# Side chains at the interface: a minibinder for a SnoaL-like protein

The target is a SnoaL-like domain-containing protein from the fungus Clonostachys, possibly just one domain of it.

Target sequence: MSGLRDQLLQTANDVIARVNSITSAEVWKIGRTADATHTIFPSSLGIPPSMDNDTLGKILFDVVEKTPNWAVRQMDGATPIIDVEQRLIVLRLFASGDTEFGPFNMQYILNLKTTDDGKLVKESWEFLDSHQSLKTSGRA

Starting design, an 81-residue minibinder: SIEMEIRINRILRRLARAFKEKYGVILAFNAAEKEPGVYEVYVIHAGEGHEFYITVSDDMSDEEIAEKLDAQLREIVRANQ

Computed backbone of the complex, before any changes:
């Protein structure tokens, strides 16, 4: 029990580091199962659900490349929320950076479902600040 | 400060790209302020997490900060080969 919780916490911290440090599309794929999926909410943004590692890795790298001073951190006072039995990790995150459409500051929630040993993410989904997301793309 | 935290992470991103290009090493990282002017840098290399601390003041140049960070990153990469 405590060993698995420690592994899930390590996995959580690794994901934060990876999303903060996207230096290539490959970084997103590390620590995920080959068939892992990712979904971005709210669905009103029109982003296709259940994106594979390659698809989202390219999207994230393109965003980071276009965003000077990109950074991701936990919200002030936040720590990972972990449900060991469900292999579920909930991260309360803050993304920031400069875009061609102005600076943005986006709070979001990133959810991770891991393999039974807690080491690899097999499914993830996030809820974005839709206003900041649209601003970043020039649609708001 | 949050501004310095962002600056350190930007420098780390540049260094991580250089490590990938020069040595074929993929590094993931996150720097966070733990005390005023003191930053904990968490680094993932070869599936292992490492952490170190760096003290930075506003009057340091990007190059000075980069040199401090680079030295620590090289040690992490060397130690795990």
């Amino acid at each position: 029990m405590s060993g698995l919780r420690d592994q899930l916490l390590q996995t959580a911290n690794d994901v934060i580091a990876r999303v903060n440090s996207i230096t290539s599309a490959e970084v997103w794929k590390i620590g995920r199962t080959a068939d892992a999926t990712h979904t971005i909410f709210p669905s009103s943004l029109g982003i296709p659900p259940s994106m594979d590692n390659d698809t989202l890795g390219k999207i994230l790298f393109d965003v980071v490349e276009k965003t000077p001073n990109w950074a991701v951190r936990q919200m002030d006072g936040a720590t990972p929320i972990i449900d060991v039995e469900q292999r579920l990790i909930v991260l309360r995150l803050f993304a920031s950076g400069d875009t061609e459409f102005g600076p943005f500051n986006m709070q979001y929630i990133l959810n991770l479902k891991t393999t039974d040993d807690g080491k690899l993410v097999k499914e993830s989904w996030e809820f974005l600040d839709s206003h900041q997301s649209l601003k970043t793309s020039g649609r708001a | 400060s949050i501004e310095m935290e962002i600056r350190i992470n930007r420098i780390l991103r540049r260094l991580a790209r250089a490590f990938k290009e020069k040595y074929g090493v993929i590094l993931a990282f996150n720097a966070a302020e733990k005390e005023p002017g003191v930053y904990e840098v968490y680094v993932i290399h070869a599936g292992e997490g490492h952490e170190f601390y760096i003290t930075v003041s506003d009057d340091m140049s990007d190059e000075e900060i980069a040199e401090k960070l680079d030295a620590q990153l090289r040690e992490i990469v060397r130690a795990n080969q």

The target's site comprises a helical stretch from Q10 to N20, the loop carrying S21, T23 and S24, nearby E26, V27 and I30, and a patch including E65, N69 and W70. The binder faced it with its first helix and two strands. All structures and binding effects here were computed, not measured.

## 1. I6->V

I6, in the binder's first helix, grazed target N69, A71 and S96. With valine, predicted binding was essentially unchanged, and the starting design stayed. The shorter side chain only brushed N69, suggesting that the other light contacts mattered little.

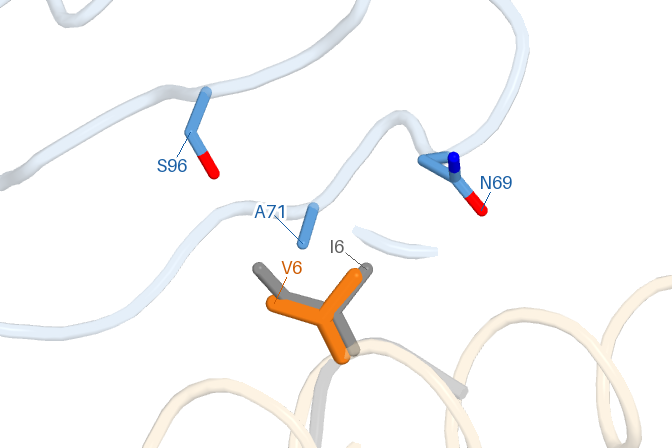
I6->V near target N69, A71 and S96, with the old side chain gray, the new one orange and target residues blue. These views use one predicted model apiece and draw its polar contacts as dashes; some don't hold up in repeat predictions, and the text doesn't count them.

## 2. F29->S

F29, in the binder's first strand, lay against target S21 and made backbone hydrogen bonds to N20 and S21. Serine scored below the starting design. The backbone bonds survived, but the packing went, and binder R13 lost its hydrogen bonds to the target backbone. The ring probably helped seat the interface.

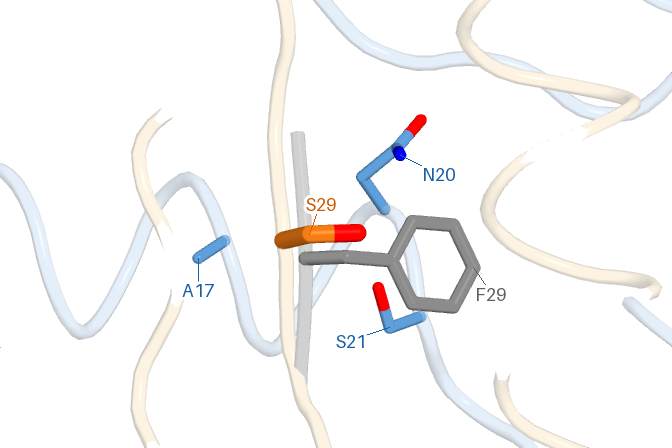
F29->S beside target A17, N20 and S21.

## 3. N9->L + K22->R + N30->Y

Binder N9, in the first helix, hydrogen-bonded to target N20, and N30, in the first strand, touched A17. K22 had no lasting contact. This variant ranked lower. L9 met target N20 and A71, while Y30 reached N13, I16 and A17 and hydrogen-bonded to N13. These added contacts do not explain the decline.

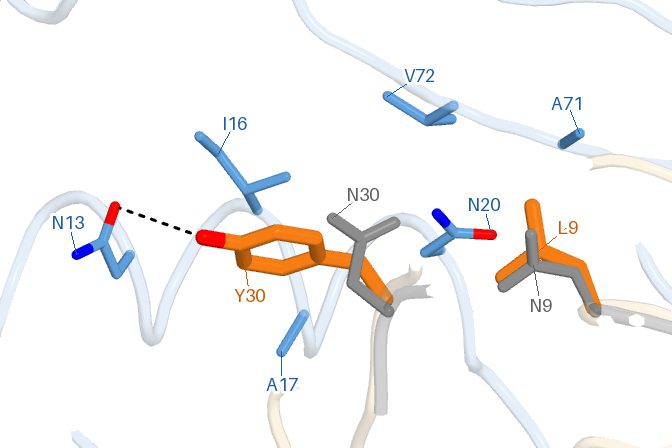
N30->Y and N9->L with target N13, I16, A17, N20 and A71.

## 4. I2->L + K20->A + Y42->F

Binder I2 skimmed target R73, and K20 touched S24 and formed a salt bridge with E26. Y42, in the second strand, lay against target N13 and D14, hydrogen-bonding to D14. Predicted binding was weaker. L2 and F42 both made packing contacts, but the salt bridge and the hydroxyl's bond were gone, and either loss may have mattered.

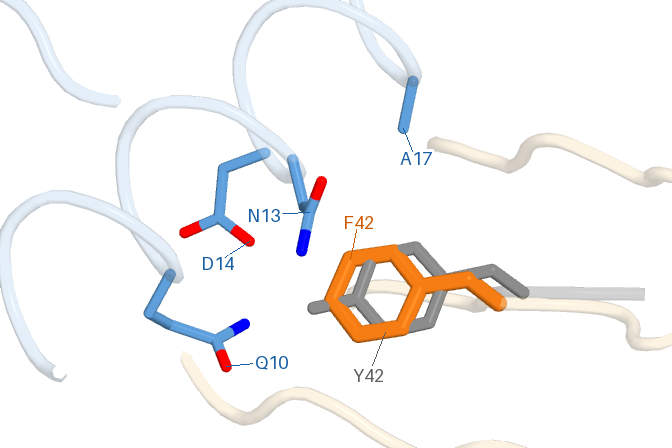
Y42->F near target Q10, N13, D14 and A17.

## 5. A28->I

A28, in the binder's first strand, rested on target A17 and R18. Isoleucine was predicted to boost binding greatly, giving a new best design so far. It kept those contacts and reached target V27 and I30, apparently filling a hydrophobic space that alanine's methyl group left open.

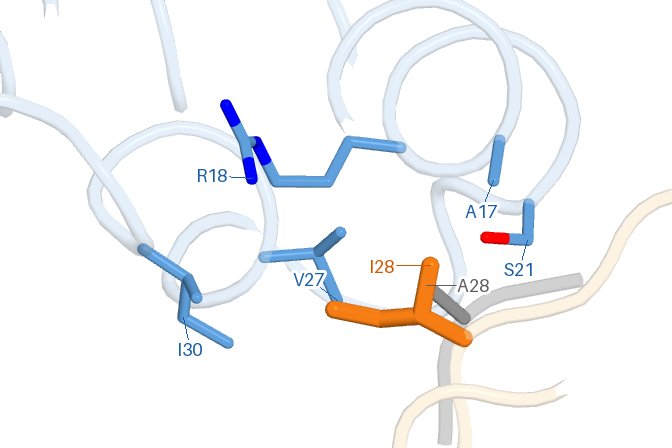
A28->I among target A17, R18, S21, V27 and I30.

## 6. R10->Q + R13->I + I44->H

In the binder's first helix, R10 hydrogen-bonded to target N69, while R13 lay on W70 and bonded to the backbone of N20 and W70. Binder I44, in the second strand, touched D14. The variant scored far below the best design so far. H44 gained a hydrogen bond to target D14, but both arginines' bonds vanished and binder I28 left V27 and I30. Losing the arginines' reach may have shifted the binder.

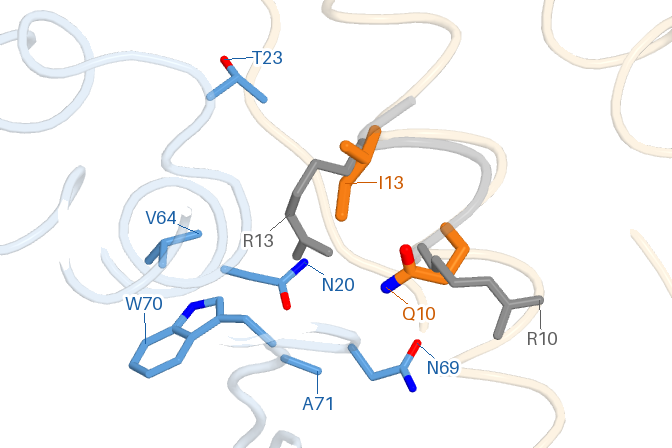
R13->I and R10->Q near target N20, T23, N69 and W70.

## 7. F29->E

Binder F29 still covered target S21, with backbone bonds to N20 and S21. Glutamate made predicted binding far weaker, and no reliable bound arrangement emerged. A charged group is plausibly a poor substitute for a nonpolar ring here.

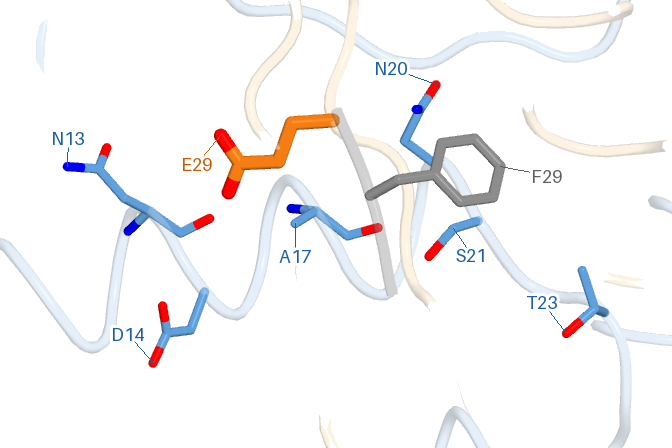
F29->E laid onto the earlier design's pose, near target A17, N20 and S21.

## 8. F29->Q

The same ring over target S21 gave way to glutamine, which is polar but uncharged. It ranked far lower, again with no dependable placement. Charge alone therefore seems insufficient to explain the glutamate result, and loss of the ring better fits serine, glutamate and glutamine together.

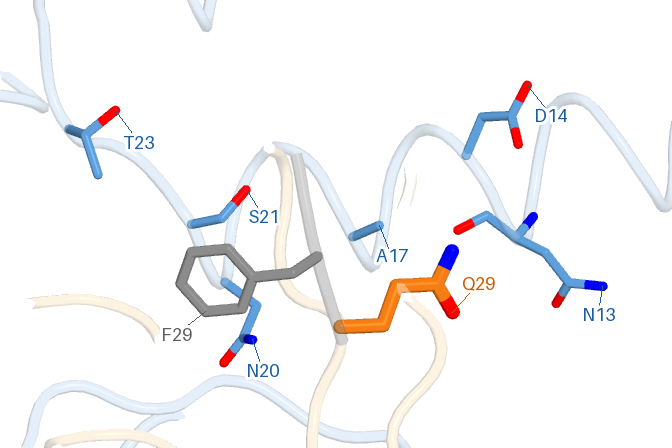
F29->Q laid onto the earlier design's pose, beside target N20, S21 and T23.

## 9. K20->H + Y42->V + I44->E

Binder K20 now only grazed target E26. Y42 hydrogen-bonded to D14 and touched A17, and I44 rested on D14. These substitutions were predicted to diminish binding sharply, leaving the binder's position uncertain. Glutamate beside target D14 could be repulsive, and valine cannot supply tyrosine's hydrogen bond.

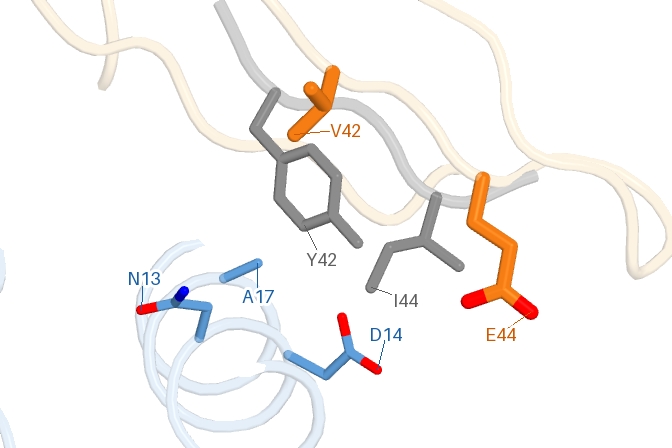
Y42->V and I44->E near target N13, D14 and A17.

## 10. I6->L + N30->S + Y42->F

Binder I6 sat against target N69, N30 and Y42 touched A17, and Y42 bonded to D14. The combination scored below the best design so far. Contacts with A17 remained, but L6 left N69, and the hydrogen bonds from binder positions 10 and 42 disappeared. Those polar losses are a possible cause.

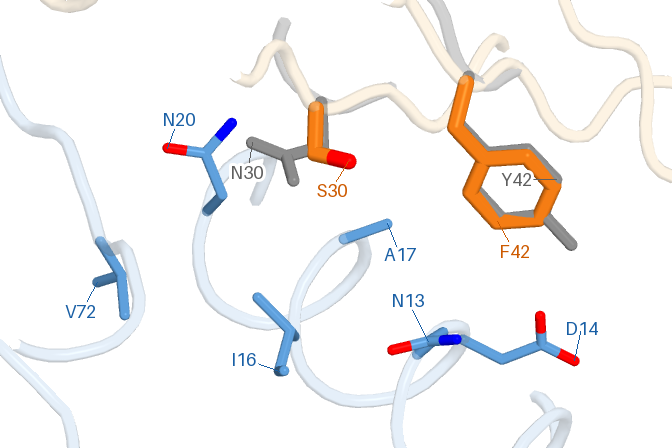
Y42->F and N30->S around target N13, D14, A17 and N20.

## 11. I26->T + F29->L + N30->V

I26, in a binder loop, leaned on target I30, while F29 covered S21 and N30 touched A17. Predicted binding became much weaker. V30 added contact with target N20, but T26 scarcely reached I30, L29 kept only a backbone bond to S21, and binder I28 lost I30. The hydrophobic packing seems to have loosened.

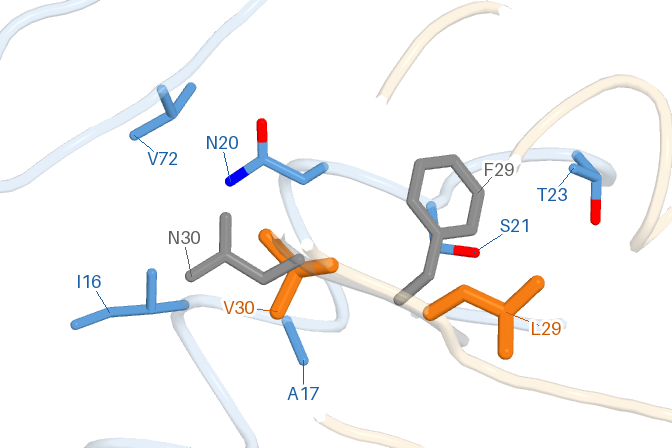
F29->L and N30->V near target A17, N20 and S21.

## 12. A16->L + R17->G + K20->Q

Along the binder's first helix, A16 brushed target T23, R17 lay against it, and K20 grazed E26. This variant ranked much lower and could not be placed with confidence. Glycine can destabilize a helix, and removing positive charges near target E26 and E65 may also have hurt.

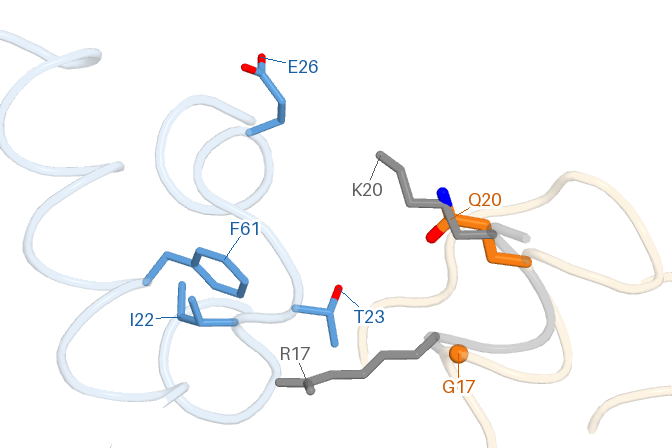
R17->G and K20->Q beside target I22, T23, E26 and F61.

## 13. I2->Y + E5->Q + F29->R

Binder I2 and E5 lightly touched target R73, and F29 covered S21. The variant scored far below the best design so far, with no trustworthy complex. Losing the ring is a likely contributor, given the single substitutions at position 29.

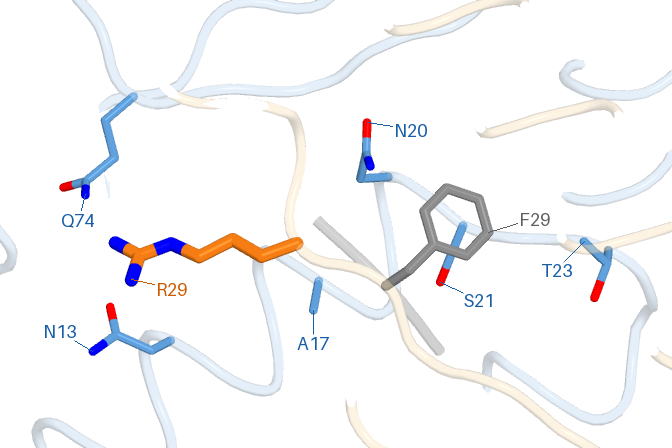
F29->R laid onto the earlier design's pose, near target A17, N20 and S21.

## 14. N9->L + R17->K + E21->K

In the binder's first helix, N9 hydrogen-bonded to target N20, R17 touched T23, and E21 had no lasting contact. Predicted binding was far stronger, making this the best design so far.

L9 lay against target N20, and K17 kept T23 while forming a salt bridge with E65. Target N20 lost its bond to binder F29 but gained one from N30, and binder R13 and I28 reached T23 and S21, respectively. Closer packing and a more positive helix near acidic residues may have helped. No substitution can take sole credit, and N9->L had also appeared in lower-ranking variant 3.

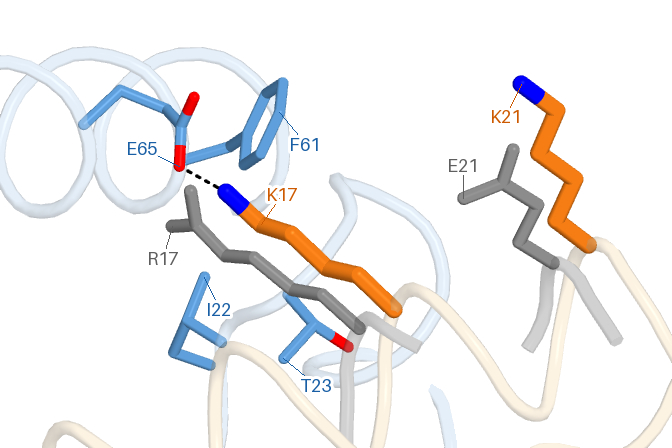
R17->K and E21->K near target T23, F61 and E65.

## 15. I6->Y + R13->K + K17->R

Binder I6 touched target N69, R13 lay on T23 and W70 while bonding to the N20 and W70 backbone, and K17 paired with E65. The changes were predicted to diminish binding. Y6 met target A71 and R73 and bonded to S96, and R17 preserved the salt bridge. K13, however, kept only the W70 bond, and binder L9 left N20. Lysine probably cannot bridge backbone sites as arginine's broad guanidinium group does.

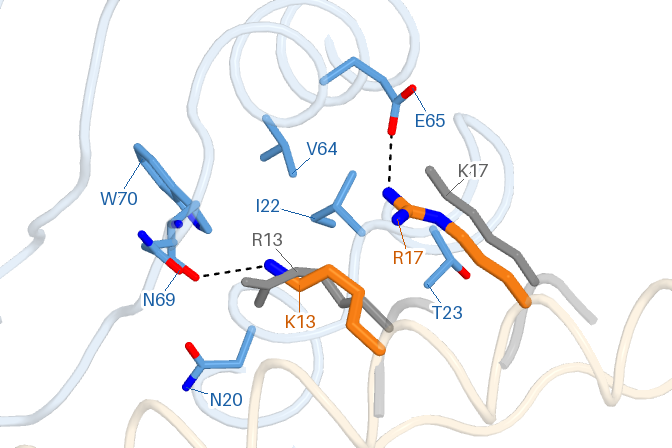
R13->K and K17->R with target N20, T23, E65 and W70.

## 16. I26->Y + F29->E + I44->M

Binder I26 rested on target E26 and I30, F29 on S21, and I44 on D14. The variant ranked far lower, without a credible binding geometry. F29->E had done the same alone, so little can be inferred about the other substitutions.

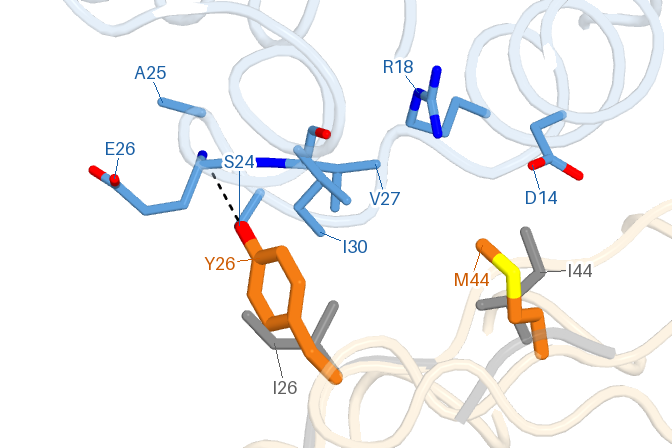
I26->Y and I44->M near target D14, E26, V27 and I30.

## 17. L9->N + I28->A + H45->F

Binder L9 touched target N20, and I28 nestled among A17, R18, S21, V27 and I30. H45, in the second strand, had no stable contact. Predicted binding was much weaker. N9 regained its hydrogen bond, but A28 reached only R18, consistent with isoleucine's space-filling role inferred from variant 5.

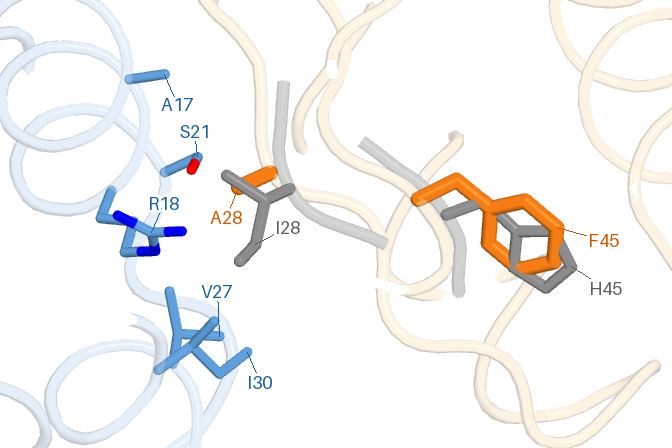
I28->A and H45->F with target A17, R18, V27 and I30.

## 18. L9->M + K17->R + I26->L

Binder L9 touched target N20, K17 met T23 and E65, and I26 lay on E26 and I30. This conservative set scored well below the best design so far. M9 and R17 kept equivalent contacts, while L26 lost target E26 and binder R13 lost T23. Such small differences do not readily explain so large a drop.

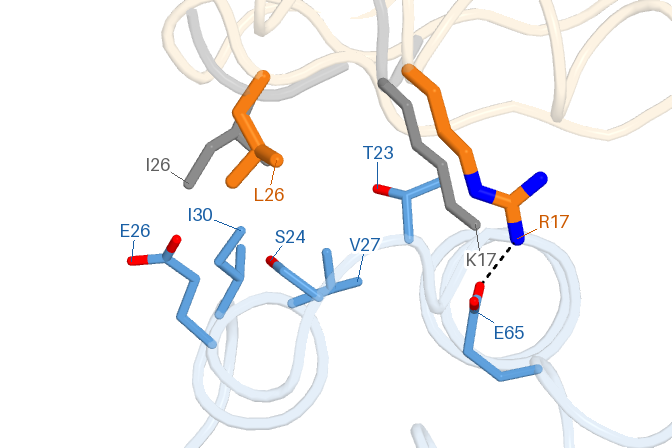
I26->L and K17->R near target T23, E26, I30 and E65.

## 19. R13->P + K17->H + F29->I

Binder R13 bonded to the target backbone at N20 and W70, K17 paired with E65, and F29 covered S21. The substitutions were predicted to diminish binding severely, and the binder's location was unresolved. Proline likely disrupted the helix, while the other changes removed a dependable charge and the ring.

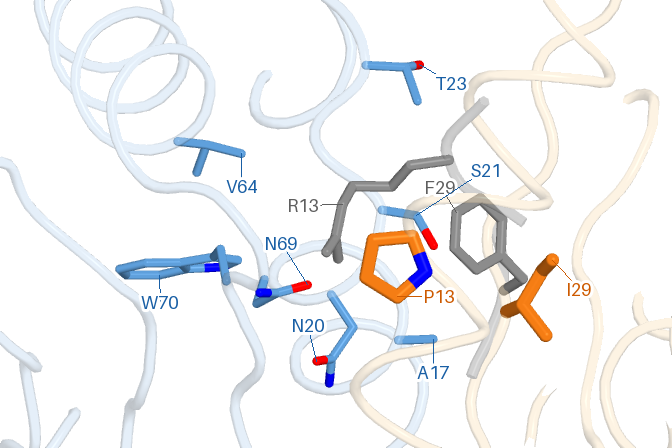
R13->P and F29->I around target N20, S21, T23 and W70.

## What this target wants

The overall best was variant 14, carrying N9->L + R17->K + E21->K + A28->I. It ranked far higher than the starting design, with a confidently predicted interface.

Final sequence: SIEMEIRILRILRRLAKAFKKKYGVILIFNAAEKEPGVYEVYVIHAGEGHEFYITVSDDMSDEEIAEKLDAQLREIVRANQ

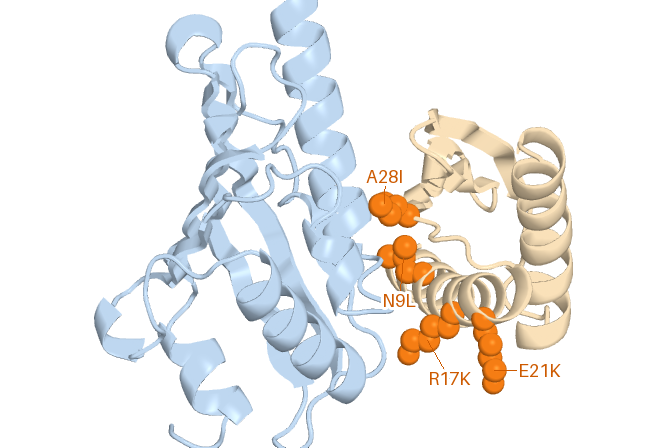
The final complex, with the target pale blue, the binder pale orange and side chains that differ from the start as orange spheres.

The clearest preferences, both isolated by single substitutions, lay in the binder's first strand. The predictions favor isoleucine at 28, reaching target V27 and I30, and phenylalanine at 29, over S21.

Evidence elsewhere came from combinations. It favors binder R13 for bonding to the target backbone at N20 and W70, R10 for N69, and positive side chains at 17 and 20 facing E65 and E26. It also supports hydrophobic L9 against target N20 and I26 against I30, along with Y42's hydroxyl for Q10 and D14.

The predictions argue against shrinking binder position 28 or putting a polar residue at 29. More tentatively, they discourage an acid beside target D14, and glycine or proline within the binder's first helix.